Client: The target is bacterial NADH-quinone oxidoreductase subunit C.

Target sequence: MEAKEIFKKLQDQFGEAVQELNDEVMQPYIKIAPDKTNEIAQFLRDEEDLQFDYLMCLSGLDLGENLGVVYHLYSMKLKHKIVLKTEVSKEKPDVHTVANIWRTADWHEREAYDLLGINFVNHPDLRRILLPDDWEGHPLRKDYKPQKSWHGIPVTLDSEEEENDAVEQ

Starting minibinder: EKIFVLLLPTKGSIDGLLEKVIRIARKILEKYGDPDDEEVQIVIIVRVKGDDDDDDDVVVVYVLRANLKKGRKLSLFYPRKYISQ

Folding the sequences together gives this model.
Amino acid sequence: MEAKEIFKKLQDQFGEAVQELNDEVMQPYIKIAPDKTNEIAQFLRDEEDLQFDYLMCLSGLDLGENLGVVYHLYSMKLKHKIVLKTEVSKEKPDVHTVANIWRTADWHEREAYDLLGINFVNHPDLRRILLPDDWEGHPLRKDYKPQKSWHGIPVTLDSEEEENDAVEQ
Amino acid sequence: EKIFVLLLPTKGSIDGLLEKVIRIARKILEKYGDPDDEEVQIVIIVRVKGDDDDDDDVVVVYVLRANLKKGRKLSLFYPRKYISQ
């Protein structure tokens, strides 16, 4: 099933929550409302002619004004694929979880939360997975300003000269 | 669990980045590591800046782990590549 057919089927089921199809790029994508990701994901997995049972990739992005989540979906049985995208404001970065749909989403959503600050609503255990629990901020945001040290330990290396000096010792 | 975090801005190629990251992680453990720690994680976030405002930054996140009671051998646990658009 091609992206245009999937888009129409989603529009018929979910109306305005299915916002846009972009098929002018190498990998066509469907933009969806962030508060309908769970319902749309469930439908994509369970419908007999869709059967998207495999989440190949889930990634957070900083788009400048907004944050985004990109989902690369595949059906092992039907051998078709689709990309979903959703966008949220940095002030209210709420996206409904899909961790109950695809288990691999659990850790990838935690990574996007940890590094970008996207809040995955109804995630079973949303907490940092890479950075310390008390780390301030989200380092993959374009406007992130790193602190110089963390508990007395430098967080940044300002130059290769500092690196080279440490090697010579 | 002890977690070290380093943010490393760079411009240009990502060639040899893993070797550089491992070298830096080893220096962090040598200078700041506690030899009694059994579980140490080092997160190195490398932002490769684009040439101008229209170019996307490439961010690579390296997660390295060590058990300092058994020496300072590092293992690469979790490399993730992110493209900021």

Consultant: All structures and binding effects discussed here are inferred by computation, not measured.

Client: In the first trial, is the binder variant with L6R, V59Y and S84Q worth pursuing?

Consultant: Yes, it is predicted to bind far better, and it becomes the parent sequence. On the binder's first strand, R6 still lies against target V155 and L157 and adds a hydrogen bond to the target's P154 backbone. Y59, like the valine, touches target L140. In the tail, Q84 reaches target L61 and bonds to the target's D62 backbone. Longer polar side chains plausibly help, though no single change can take the credit.

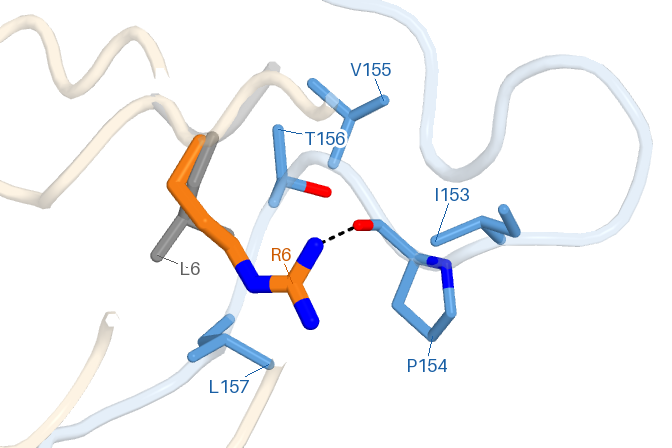
L6R beside target P154, V155 and L157, with the old side chain gray, the new one orange and target residues blue. Here and below, any dashes link polar atoms that lie close in one sampled model; only those that persist from model to model count as bonds in the text.

Client: Does the L7E, Y59I and Q85E variant lose affinity?

Consultant: Yes, predicted affinity drops, so the parent sequence stays. E7 gains a hydrogen bond to target Y144, but places a charge against the target's nonpolar P146 and V155, which may be costly. At the binder's end, E85 lets go of target D62 and L63. I59 still meets target L140.

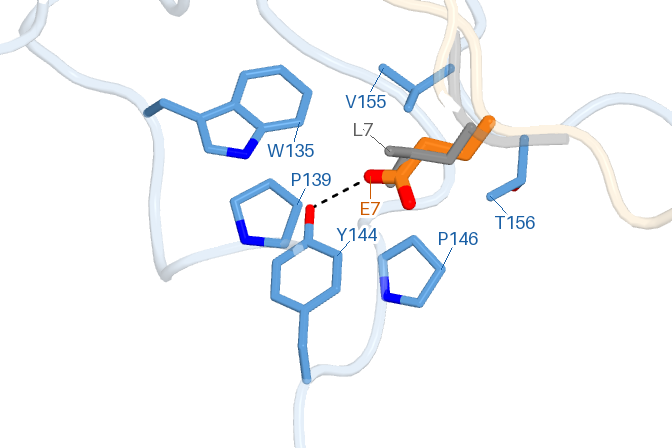
L7E with target Y144, P146 and V155.

Client: Rate Y32M, Q84L and Q85W as a modification.

Consultant: Very harmful, most likely. The variant has no reliable predicted placement, so its contacts are unknown. In the parent sequence, Y32 on the helix rests against target I153 and P154, and both tail glutamines bond to target D62. Greasy replacements may suit that polar site poorly.

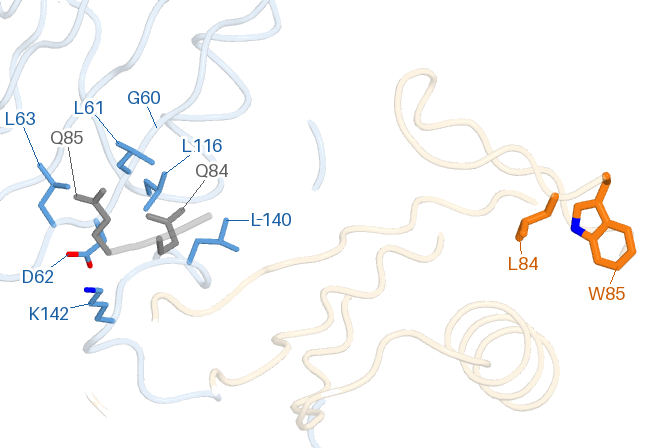
Q84L and Q85W laid onto the parent sequence's pose, near target D62, L63 and K142.

Client: Is R6Y with I45A and Y59M worth pursuing?

Consultant: No, it is expected to bind far worse, and no convincing complex emerges. The changes remove the arginine that bonds to target P154 and alter two strand residues covering target L140. Alanine may be too small to fill that space.

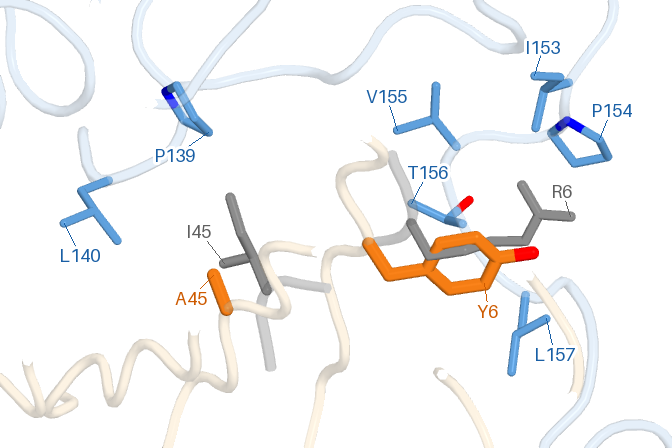
R6Y and I45A with target P139, L140, P154 and V155.

Client: Do L7V, K27R and Y78E cost affinity?

Consultant: No, predicted affinity is about the same, and the parent sequence is kept. V7 preserves the backbone pairing with target V155 and the contact with target P146. R27 loses the lysine's bonds to target E163 and N164, and E78 leaves target W107 and E111, suggesting those contacts are dispensable.

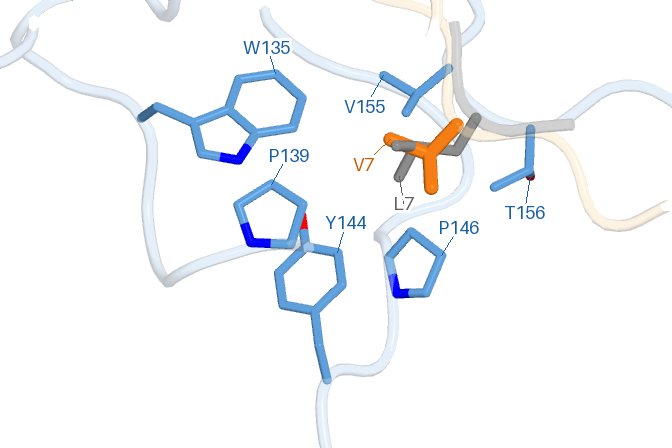
L7V beside target P146 and V155.

Client: How do you rate R6V, Y78W and Y82N?

Consultant: Harmful to binding, most likely. W78 spreads onto target I129 and L130, but V6 loses the bond to target P154. On the fourth strand, N82 gives up the tyrosine's hold on target E111, L115 and L140. The losses appear to outweigh the gains.

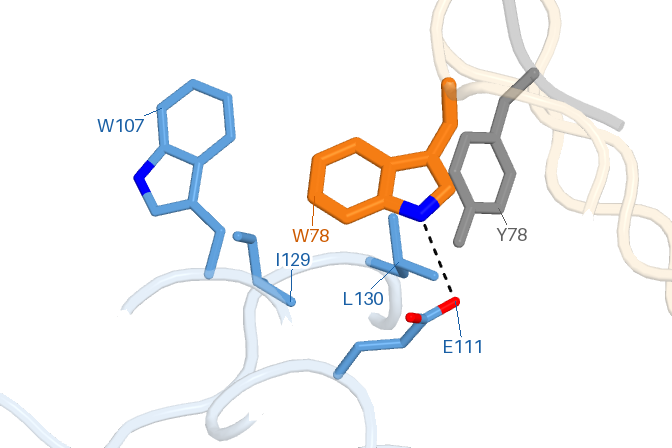
Y78W among target W107, E111, I129 and L130.

Client: Is the P9L, K27Y and Y59P variant worth taking further?

Consultant: No, modelled binding is far worse. L9 makes no lasting contact, Y27 settles against target D165, A166 and Q169, and P59 still touches target L140. Those contacts explain little. Proline lacks a backbone amide hydrogen, so it may disrupt the binder's third strand.

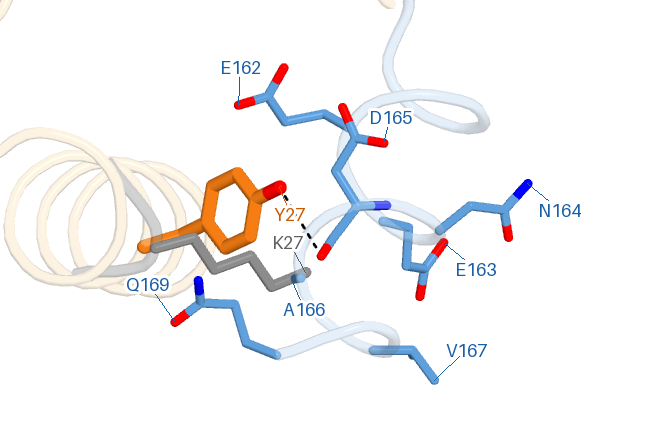
K27Y near target D165, A166 and Q169.

Client: Does affinity fall with Q41R, I45W and R80T?

Consultant: Yes, it is predicted to fall sharply, with no dependable bound arrangement. In the parent sequence, R80 forms a salt bridge with target E111 and bonds to target L58, S59 and H108, a network that short, neutral threonine is unlikely to replace. Larger residues at binder positions 41 and 45 may also crowd target L130, P139 and L140.

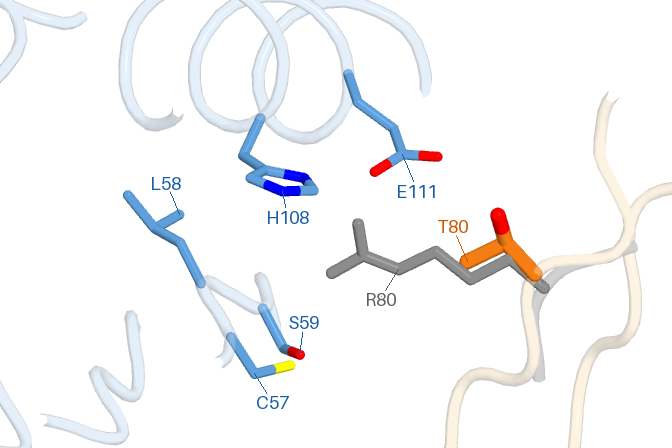
R80T with target L58, S59, H108 and E111.

Client: Rate the combination of L7I, L8F and Y78R.

Consultant: Beneficial, most likely, and it becomes the parent sequence. I7 keeps the pairing with target V155 and adds target P139. F8 reaches target L157, where the leucine had no stable contact. R78 drops the tyrosine's contacts, so a fuller hydrophobic fit along the first strand is a reasonable explanation, though the changes are not separated.

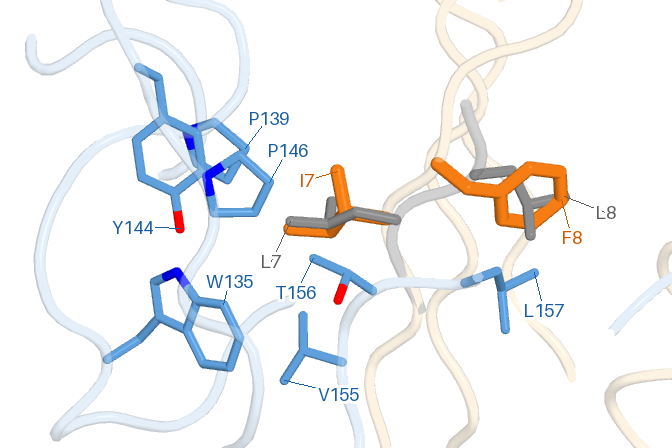
L7I and L8F with target P139, P146, V155 and L157.

Client: Are F4L, I28M and D57E worth pursuing?

Consultant: Not for binding, which is predicted to be essentially unchanged, so they are not kept. L4 covers target I153 as the phenylalanine does, suggesting a ring is unnecessary there. Binder positions 28 and 57 hold no lasting contact before or after.

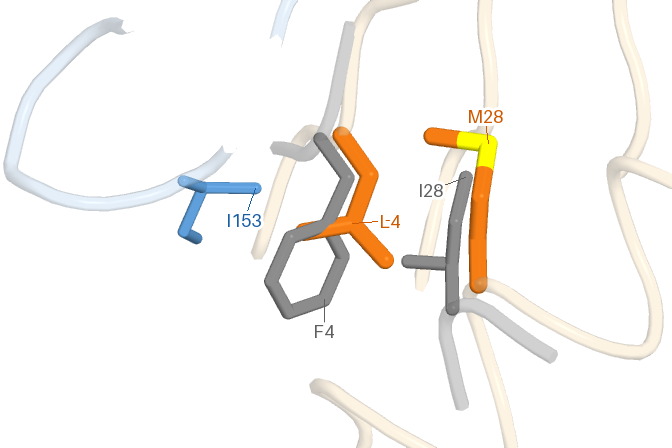
F4L and I28M, shown with target I153.

Client: Does the K27R, I28M and Y62P variant lose affinity?

Consultant: Yes, computed affinity is lower. R27 and M28 only graze the target, and both appeared in neutral trials. That casts suspicion on P62, another proline in the third strand. It does not engage the target but may distort the sheet, which would fit binder I7 slipping off target P139 and P146.

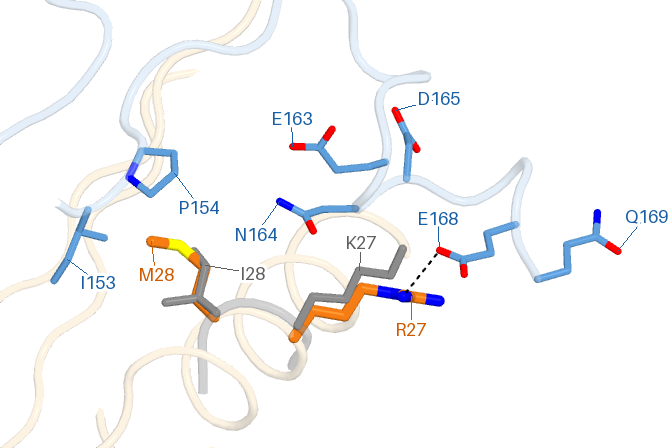
K27R and I28M near target I153, P154, E163 and N164.

Client: What is your rating of R6Y, F8P and Q84N?

Consultant: Probably harmful to binding. Y6 trades the bond to target P154 for one to target E163, P8 leaves target L157, and the shorter N84 loses target D62 while keeping its bond to target L140. Proline may also unsettle the strand that pairs with the target.

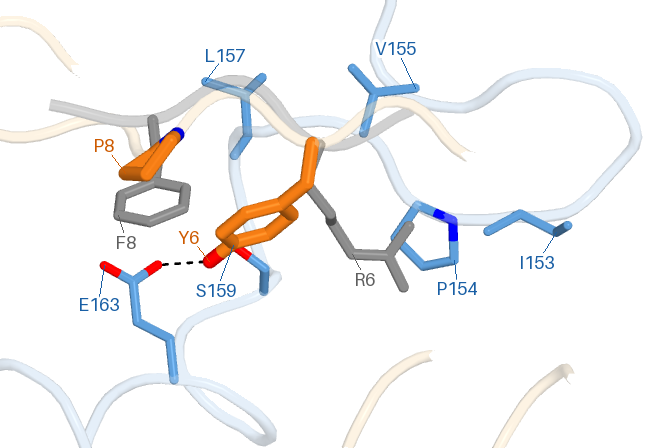
R6Y and F8P with target P154, V155, L157 and E163.

Client: Is there reason to pursue I44V, K49E and K81V?

Consultant: Not for binding; the prediction is about level, and the parent sequence stands. None of these binder positions engages the target steadily in either version, which may be why even a charge reversal is tolerated.

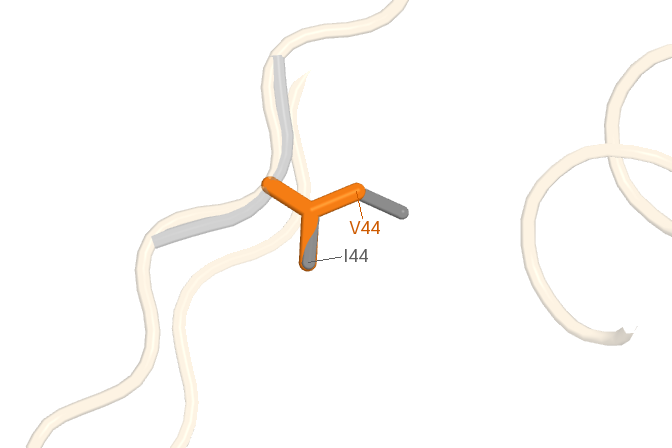
I44V, with no target residue near enough to draw.

Client: Is affinity lost with I14L, D57E and F77A?

Consultant: No, it is expected to hold, but the changes are not carried forward. All three sit in binder loops, without persistent target contact before or after.

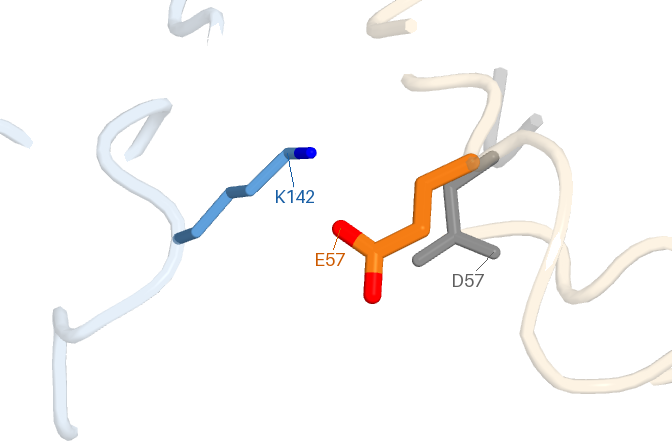
D57E, shown with target K142.

Client: Rate K20L, I24R and V63F.

Consultant: Strongly harmful, most likely. On the helix, L20 meets target D165 and R24 forms a salt bridge with it, so their contacts do not explain the drop. F63 stays on target L130, but binder Q41 loses its bond to that residue's backbone. The larger ring may crowd this spot, or R24 may disturb the helix's packing.

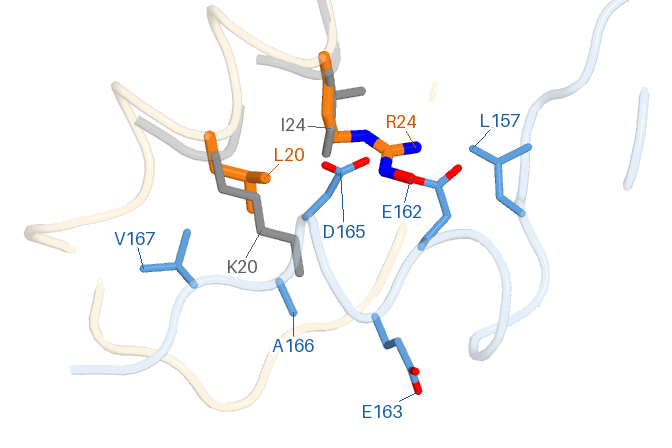
I24R and K20L near target L157, E163 and D165.

Client: Is the F8Q, R80H and Y82G variant worth pursuing?

Consultant: No, it is predicted to bind far worse. H80 loses the salt bridge to target E111 and the bonds to target L58 and S59. G82 has no side chain to offer target E111, L115 or L140, and Q8 only brushes target L157. Both polar and hydrophobic anchors seem to go at once.

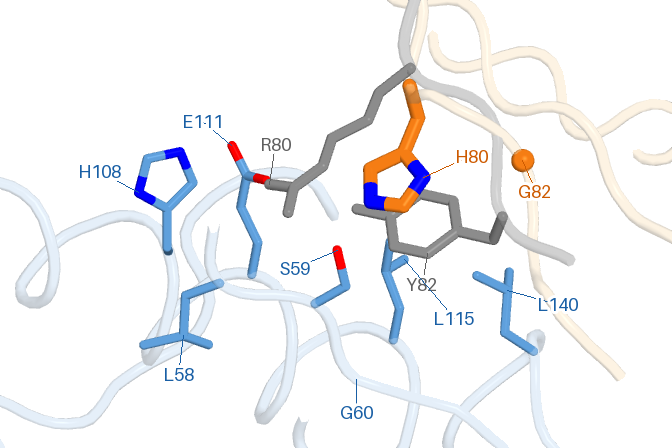
R80H and Y82G with target S59, E111, L115 and L140.

Client: Do R6Q, I45T and Y82F reduce affinity?

Consultant: Yes, the predicted loss is large, and the binder shifts on the target. Q6 now bonds to the backbone of target P139, V155 and L157, while T45 keeps only target L140. F82 still packs but lacks the hydroxyl that bonds to target E111. Any of these could contribute to the shift.

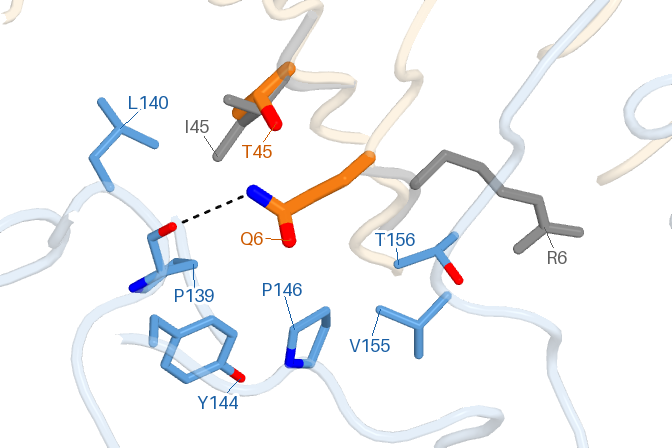
R6Q and I45T near target P139, L140 and V155, with the old binder laid onto the new pose.

Client: How would you rate I3R, I7S and Q41W?

Consultant: Very likely a large setback for binding, with no trustworthy placement to inspect. In the parent sequence, I3 rests on target P132 and I7 on target P139, P146 and V155, nonpolar surfaces that probably suit arginine and serine poorly. W41 also replaces the glutamine that bonds to target L130.

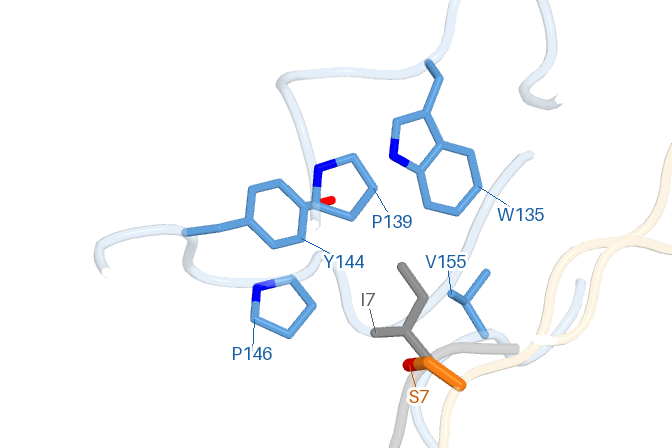
I7S among target P139, P146 and V155.

Client: Which design is best overall?

Consultant: The one carrying L6R, L7I, L8F, V59Y, Y78R and S84Q. It is predicted to bind far better than the start, with a confidently modelled interface.

Final sequence: EKIFVRIFPTKGSIDGLLEKVIRIARKILEKYGDPDDEEVQIVIIVRVKGDDDDDDDVYVVYVLRANLKKGRKLSLFRPRKYIQQ

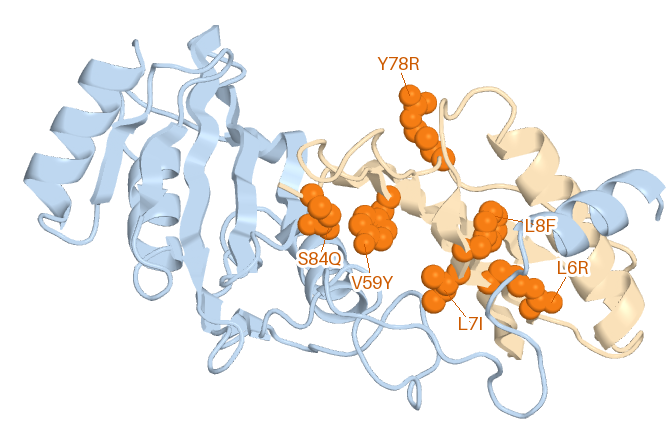
The whole final complex, with the target pale blue, the binder pale orange and side chains that differ from the start as orange spheres.

Client: What does this target want from a binder?

Consultant: The predictions favor a first strand that pairs with the backbone of target V155 and presents hydrophobic side chains. Binder I3 and V5 cover target P132, phenylalanine or leucine at position 4 meets target I153, an aliphatic residue at 7 meets target P146, and F8 meets target L157. Among them, R6 bonds to the target's P154 backbone.

Across the sheet, they favor binder I45 and Y59 against target L140, and Q41 bonding to target L130. Binder R80 and Y82 offer a positive charge and a hydroxyl to target E111, while the tail glutamines, Q84 and Q85, lie along target D62 and L63.

They disfavor prolines in the strands, polar residues at binder position 7, and replacing R6, Q41, I45, R80 or Y82. Binder position 78 and the loop sites away from the interface look tolerant. Since the changes come in groups, each single-position preference remains an inference.